Designing a minibinder for a Pseudomonas trypsin-like peptidase domain

An exposed β-strand poses a particular chemical problem. Its backbone amides and carbonyls are content to hydrogen-bond with water, so a binder has to replace those bonds in the right register while also fitting the side chains on either face. The target here, a trypsin-like peptidase domain-containing protein from Pseudomonas, offers such a strand, flanked by loops that mix nonpolar and charged groups.

Target sequence: MPHLVPADKNYQGHFVVSSGFPLPYMFQGNAVQWNPEYAVSVKHIPLISNVGYSCSSGCDLAFIKHKAEGAIPVWRNYVKGEAITVVGFSPLLMTVQGQGVAKGMRMKLPGASDTTSYAVNDAPLVVGMSGGPVYGADGAVLGITVGMWMGKNPAFGELKTSDRLSVYLPYDIVLREWQAYSKQAGEVAMLK

Starting minibinder, 63 residues: MKYDFYFQIVVVDDGKLKLLYEGSVFASAEEAERIIRRLARKFMKELKKRGYKNVYYNIFYKV

Co-folded model of the target and the binder:
């Protein structure tokens, strides 16, 4: 189980996203600041305001127009075995965090349309944490949380018990999708 | 509340975990686990005839 953190604890680049109209705060999740004008979150949170880009290749990623309110976190890829901290909001609208280790493997999720190779860690998660940051040992953002597998997962290859396998969008995938979005926007502007 | 739950049925073959089946079920979390466990038991009955010892499952939760 992830644990509650003090209400005044601040996590660089992290903020809550919620549904807009018709019922604000009906659905909530997390986002992480990407650059001065955009944050990144997961595509599966319904009715997020100010979505500028949703991953068209089937991955669970969205860029949200959001002006940075402070320093932008450093982003980098994980190192296998690195200690990590996941952060996000719980169903009780309270910040929670979990600790774990970045794994040296990637996996696809079920579904024919999503060919993305997601990264994995073993930090505990609860519902509400999606879109939240995965922080590395140095405080850099390694990616954003998507979900978890509970039970025996063939990605281990061996018969081992695992309570969970936490799945996140790693930095390289976020960068890939940002480059695709930026290219698309530049091409539209040049067709005038 | 009901959601799509993605799942996998996994078998042990020659000491290795092998993917046998994957799919989704639209249900509550408790219903989804019951449905998937029942399916895994049906696979176990059939696969015991073929020499498999155990069948397992896992479920993906979007958080």
């Amino acid at each position: 189980m992830p644990h509650l953190v003090p209400a005044d604890k601040n996590y660089q680049g992290h903020f809550v996203v919620s549904s807009g109209f018709p019922l604000p705060y009906m659905f909530q999740g997390n986002a992480v600041q990407w650059n001065p004008e955009y944050a990144v979150s997961v595509k599966h949170i319904p009715l997020i305001s100010n979505v500028g880009y949703s991953c068209s290749s089937g991955c669970d990623l969205a860029f949200i127009k959001h002006k940075a309110e402070g320093a932008i976190p450093v982003w980098r890829n994980y190192v296998k075995g690195e200690a990590i901290t996941v952060v996000g909001f719980s169903p009780l609208l309270m910040t929670v965090q979990g600790q774990g280790v970045a794994k040296g493997m990637r996996m696809k999720l079920p579904g024919a349309s999503d060919t993305t190779s997601y990264a994995v860690n073993d930090a505990p998660l609860v519902v509400g944490m999606s879109g939240g940051p995965v922080y590395g040992a140095d405080g850099a953002v390694l990616g954003i949380t998507v979900g978890m597998w509970m039970g025996k997962n063939p990605a281990f290859g061996e018969l081992k018990t695992s309570d969970r396998l936490s799945v996140y969008l790693p930095y390289d995938i976020v960068l890939r999708e940002w480059q695709a979005y930026s290219k698309q926007a530049g091409e539209v502007a040049m067709l005038k | 509340m009901k959601y799509d739950f993605y799942f996998q049925i996994v078998v042990v073959d020659d000491g290795k975990l092998k993917l046998l089946y994957e799919g989704s079920v639209f249900a509550s979390a408790e219903e989804a686990e019951r449905i998937i466990r029942r399916l895994a038991r049906k696979f176990m009955k059939e696969l015991k005839k073929r020499g498999y010892k155990n069948v397992y499952y896992n479920i993906f939760y979007k958080v």

In the starting design, the binder's third strand pairs with the target's backbone at Met148, Met150 and Lys152, and the binder's last residue, Val63, sits among target residues Leu125 to Ser130. All structures are modelled, and every effect on binding is a computed judgment of the modelled interface, not a measurement.

1. What does Q8D, in the binder's first strand, do to the starting design? Result: The swap is predicted to be helpful and is carried forward. Gln8 lies against the target's Trp149 and Pro154, whereas the shorter, negatively charged Asp8 meets Pro110. Elsewhere, binder Phe5, Tyr56 and Tyr57 gain contacts with target Met150, Asn153 and Gly151, respectively, while binder Tyr6 loses Pro110 and Phe60 loses Trp149. Asp8 forms no salt bridge, so the benefit may come from the binder settling differently along the target strand.

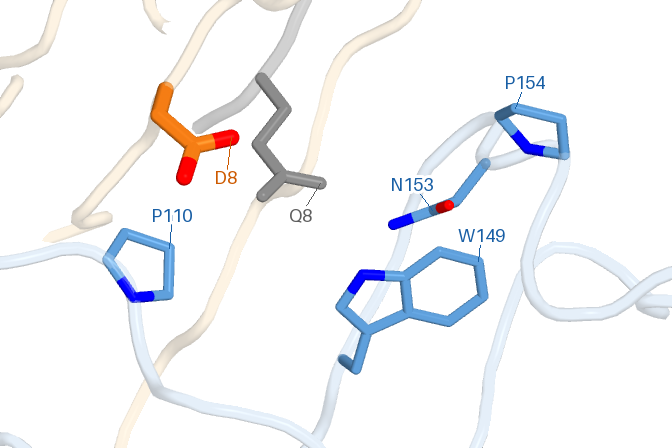
The Q8D site near target Pro110, Trp149, Asn153 and Pro154, with the old side chain in gray, the new one in orange and target residues in blue. Each close-up shows one of several predicted models, with close polar atoms joined by dashes; the discussion ignores those that don't recur across predictions.

2. How does the best design so far respond to Y61I and V63M, at the end of the third strand? Result: The pair is expected to reduce affinity sharply and is dropped. Ile61 keeps its backbone hydrogen bond to target Met148 but lacks the side-chain contact that the tyrosine makes there. Met63 holds the backbone bonds to target Gly128 and Val146, trading a contact with Ser130 for one with Met148, and binder Tyr57 loses side-chain contact with Lys152. The missing ring could be responsible, as could a long, flexible methionine in place of a compact valine; this design cannot separate them.

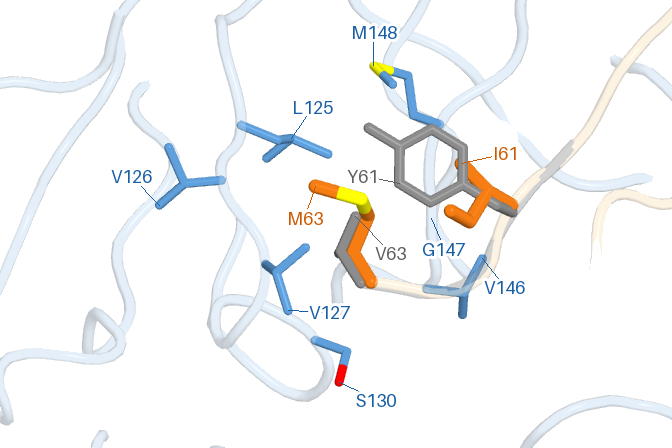
Y61I and V63M beside target Leu125, Val126, Val127, Ser130 and Val146 to Met148.

3. What happens with D8N in the first strand and V63S at the C-terminus? Result: The calculation strongly disfavors this design, and neither swap is kept. Asp8 had touched target Pro110, and Val63 had nestled against Leu125, Val126 and Val127, but the model can no longer place the binder reliably, so there are no new contacts to read. Asparagine removes a charge, and serine replaces a branched nonpolar group with a small polar one. Poor filling of the terminal pocket is a plausible cause, though neither swap is tested alone.

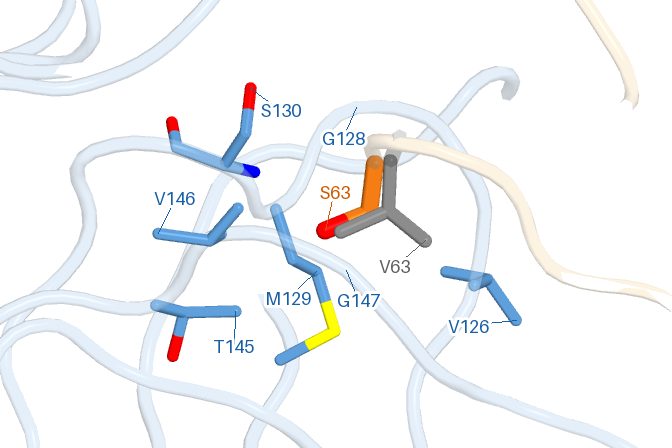
V63S among target Val126, Gly128 to Ser130 and Thr145 to Gly147.

4. What comes of I59V and K62I, both in the third strand? Result: Together they are expected to hurt, so both are set aside. Val59 retains the backbone bond and side-chain contact with target Met150, and Ile62 touches target His44 as the lysine does. The unchanged partners leave the decline unexplained. Valine offers less nonpolar surface than isoleucine, and Ile62 has less reach than lysine and no charge, but either change could be the cause.

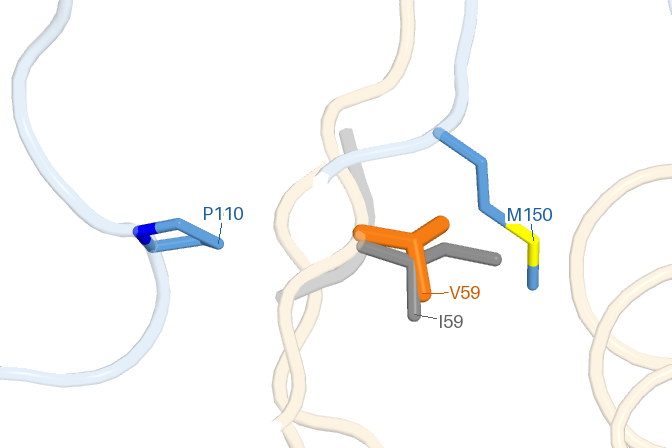
I59V with target Pro110 and Met150.

5. How does K62Y fare on its own? Result: It is expected to enhance affinity and joins the best design so far. Lys62 contacts only target His44, while Tyr62 keeps that partner and also reaches the target's Asp60 and Val146. Binder Glu22 additionally comes against Gly111. A broad ring with a polar tip probably suits this partly polar, partly greasy patch. Shape may matter more than simply removing the charge, since Ile62 in the previous design gains no new partners.

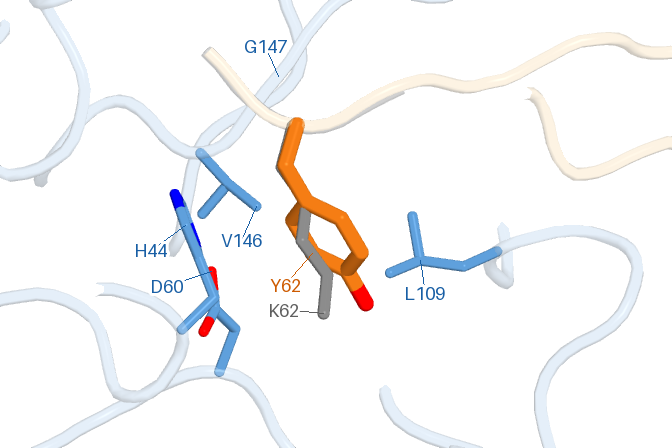
K62Y near target His44, Asp60, Leu109, Val146 and Gly147.

6. What is the effect of V10F in the first strand together with A29E in the helix? Result: The calculation favors the pair, and both are carried forward. Neither original residue has a lasting contact with the target. The larger Phe10 reaches target Asn153 and Pro154, while Glu29 lies along Met150 and forms a salt bridge with Arg164. Binder Asn54 also gains a hydrogen bond to Lys152, although Asn58 loses some contact with Asn153. An aromatic ring against proline and a carboxylate beside arginine are both sensible matches, and the credit cannot be divided between them.

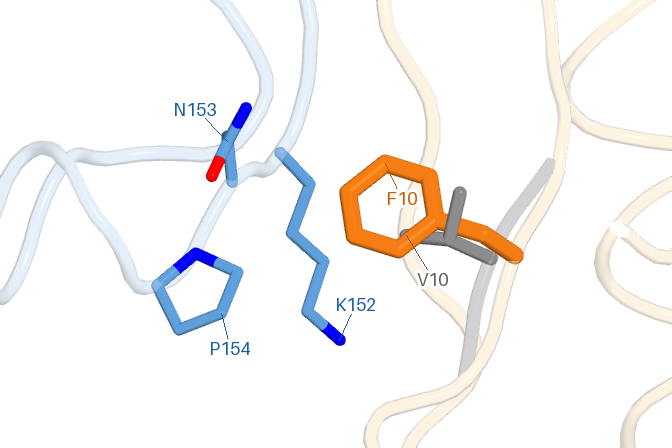
V10F beside target Lys152, Asn153 and Pro154.

7. What follows from Y56E, near the start of the third strand? Result: This swap is predicted to be harmful and is not kept. Tyr56 spreads across the target's Lys152, Asn153 and Pro154, which Glu56 only grazes. The hydrogen bonds from binder Asn54 to Lys152 and from Asn58 to Trp149 disappear, as does the contact of Tyr57 with Gly151, though Val63 picks up Val126. A glutamate near a lysine might look attractive, but no salt bridge appears, and the loop seems better served by a flat ring.

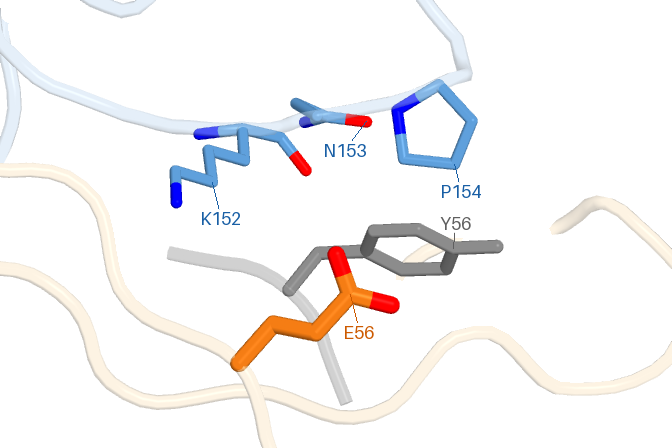
Y56E next to target Lys152, Asn153 and Pro154.

8. Does V12I, in the first strand, make a difference? Result: It is predicted to be harmless but brings no clear gain, so Val12 stays. The extra carbon turns a glancing contact with target Pro154 into a firmer one, while binder Tyr56 loses Asn153. With Phe10 and Tyr56 already against that proline, a little more nonpolar surface may have little to add.

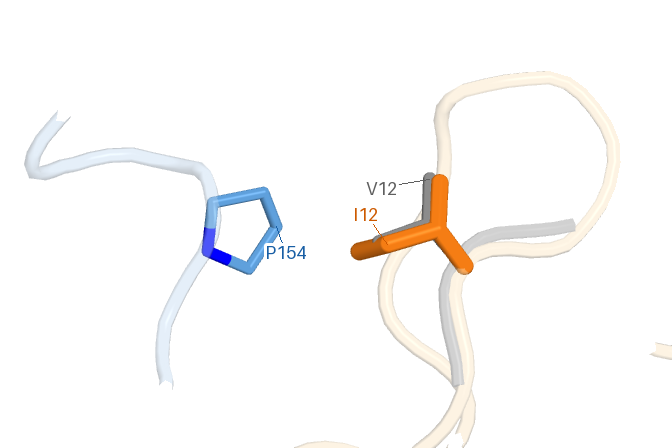
V12I with target Pro154.

9. What about M44G, in the binder's helix? Result: Predicted affinity is about the same, and the methionine is retained. Neither side chain at this position touches the target consistently, which probably explains the indifference, even though binder Asn54 loses its bond to Lys152 and Tyr56 loses Asn153. Glycine generally destabilizes helices, so an unchanged interface is no assurance of an equally stable binder.

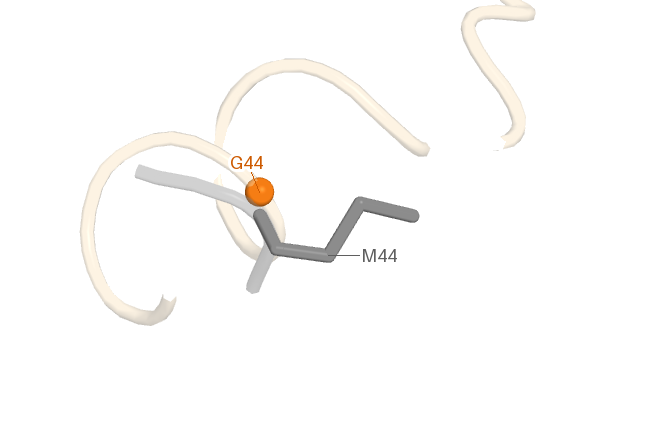
M44G, with no target residue close enough to be drawn.

10. How does Y3L, near the binder's N-terminus, turn out? Result: The calculation neither favors nor disfavors it, and Tyr3 remains. Leucine rests against target Val127 as tyrosine does, and binder Met1 gains a contact with the same valine. This spot appears to accept either an aromatic or an aliphatic surface, with no evident need for the hydroxyl.

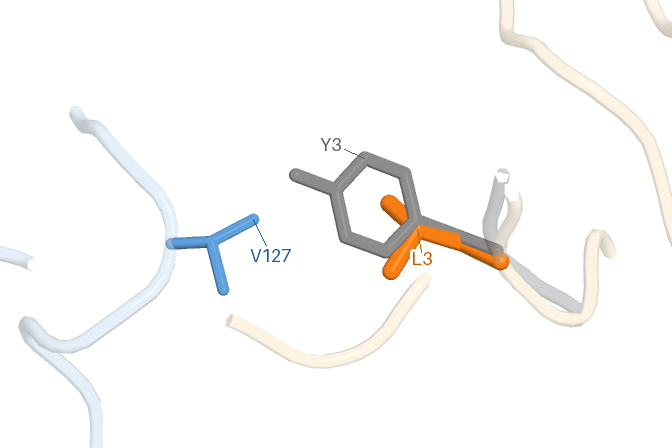
Y3L beside target Val127.

11. What does F7Y do in the first strand? Result: It is expected neither to help nor to hurt, and is not adopted. Both rings only brush target Pro110. The added hydroxyl finds no partner on the target, consistent with a position at the margin of the interface.

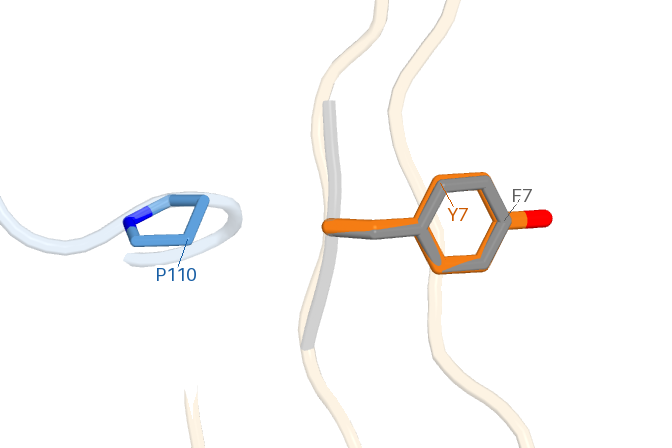
F7Y near target Pro110.

12. And if F7Y is combined with N58E in the third strand? Result: The combination is expected to reduce affinity and is discarded. Tyr7 skims target Pro110 and Gly111. Glu58 preserves the contacts with Pro110 and Trp149, including the hydrogen bond to the latter, but lacks the bond that Asn58 makes to Asn153. Binder Tyr6 and Asp8 gain interactions with Gly111, and Val63 with Val126, while Phe10 loses Pro154 and both Asn54 and Tyr56 lose Lys152. Because F7Y alone is neutral, N58E is the likely cause. An amide can both donate and accept hydrogen bonds, which the longer carboxylate cannot.

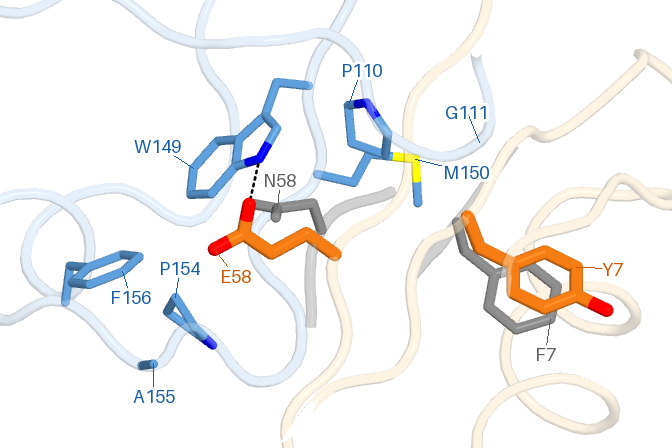
N58E and F7Y with target Pro110, Gly111, Trp149, Met150 and Pro154 to Phe156.

13. What is the outcome of I59E, in the middle of the third strand? Result: The swap is predicted to be very harmful, so Ile59 stays. Glu59 still pairs with the backbone of target Met150 and touches its side chain. However, binder Glu29 loses Met150, Phe10 loses Pro154 and Asn54 loses Lys152, against gains for Tyr6 and Asp8 at Gly111. The likely problem is a charge placed against a nonpolar methionine, along with the loss of a β-branched residue that favors strand structure.

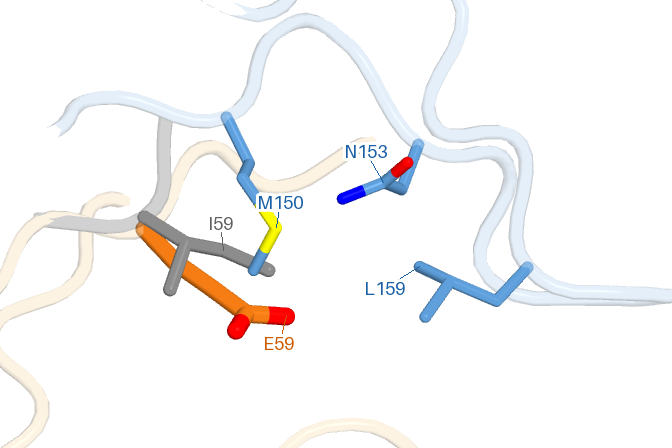
I59E near target Met150, Asn153 and Leu159.

14. How does the design take V63I at its C-terminus? Result: The swap is predicted to be harmless, with no real advantage, and Val63 is kept. Isoleucine preserves the backbone bonds to target Gly128 and Val146 and the contacts with Leu125, Val127, Ser130 and Gly147, while adding Met129 and Thr145. The pocket seems to have room for another carbon on a β-branched side chain without rewarding it. The methionine and serine designs fit a preference for that shape, although each carries a second swap.

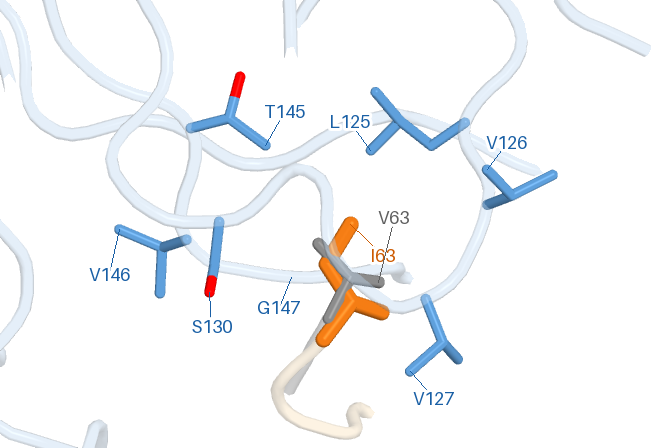
V63I among target Leu125 to Val127, Ser130 and Thr145 to Gly147.

15. What does E22A do in the second strand? Result: Affinity is expected to be essentially unchanged, and Glu22 is left in place. Glutamate lies against target Gly111, which alanine scarcely reaches. That contact involves no salt bridge or hydrogen bond and apparently contributes little.

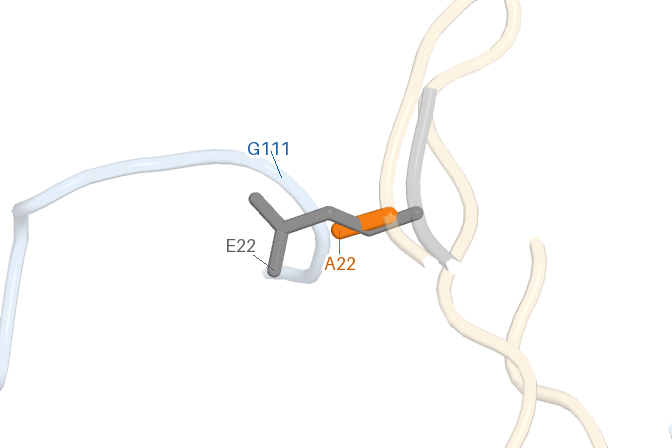
E22A beside target Gly111.

The best design overall is design 6, which carries Q8D, V10F, A29E and K62Y. The calculation strongly favors it over the start and models its interface with confidence.

Final sequence: MKYDFYFDIFVVDDGKLKLLYEGSVFASEEEAERIIRRLARKFMKELKKRGYKNVYYNIFYYV

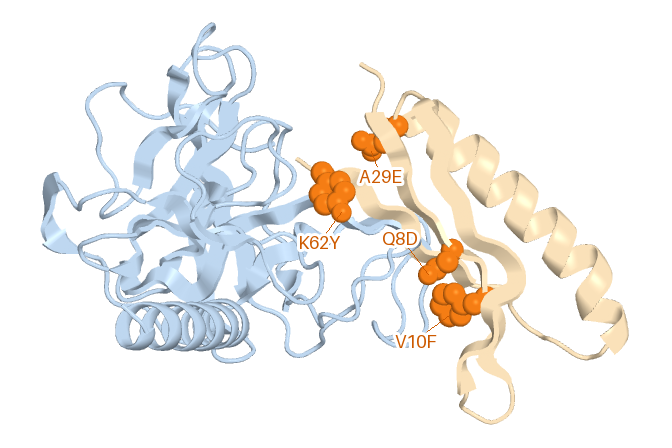
The final complex, with the target in pale blue, the binder in pale orange and the side chains that differ from the start as orange spheres.

What does this target want from a binder? The predictions favor a paired strand in which binder Tyr57, Ile59 and Tyr61 hydrogen-bond to the backbone of target Lys152, Met150 and Met148, ending in valine or isoleucine at position 63. Along it, they favor an aromatic ring at 56 against the Lys152 to Pro154 loop, an amide at 58 between Trp149 and Asn153, a nonpolar side chain at 59, and tyrosine at 62 against His44, Asp60 and Val146. Binder Phe60 lies against target Leu109, Pro110 and Val167, though it is never varied. Beyond the strand, Asp8 is favored over glutamine, and Phe10 and Glu29 are favored as a pair, reaching target Pro154 and Arg164. Binder positions 3, 7, 12, 22 and 44 tolerate the swaps tried.

The predictions argue against glutamate at 56, probably at 58, and above all at 59. The pairs Y61I with V63M, D8N with V63S, and I59V with K62I are also best avoided, though the blame within each is unresolved. Keeping the backbone bonds is not enough: the calculation favors side chains that also match the target surface beside them.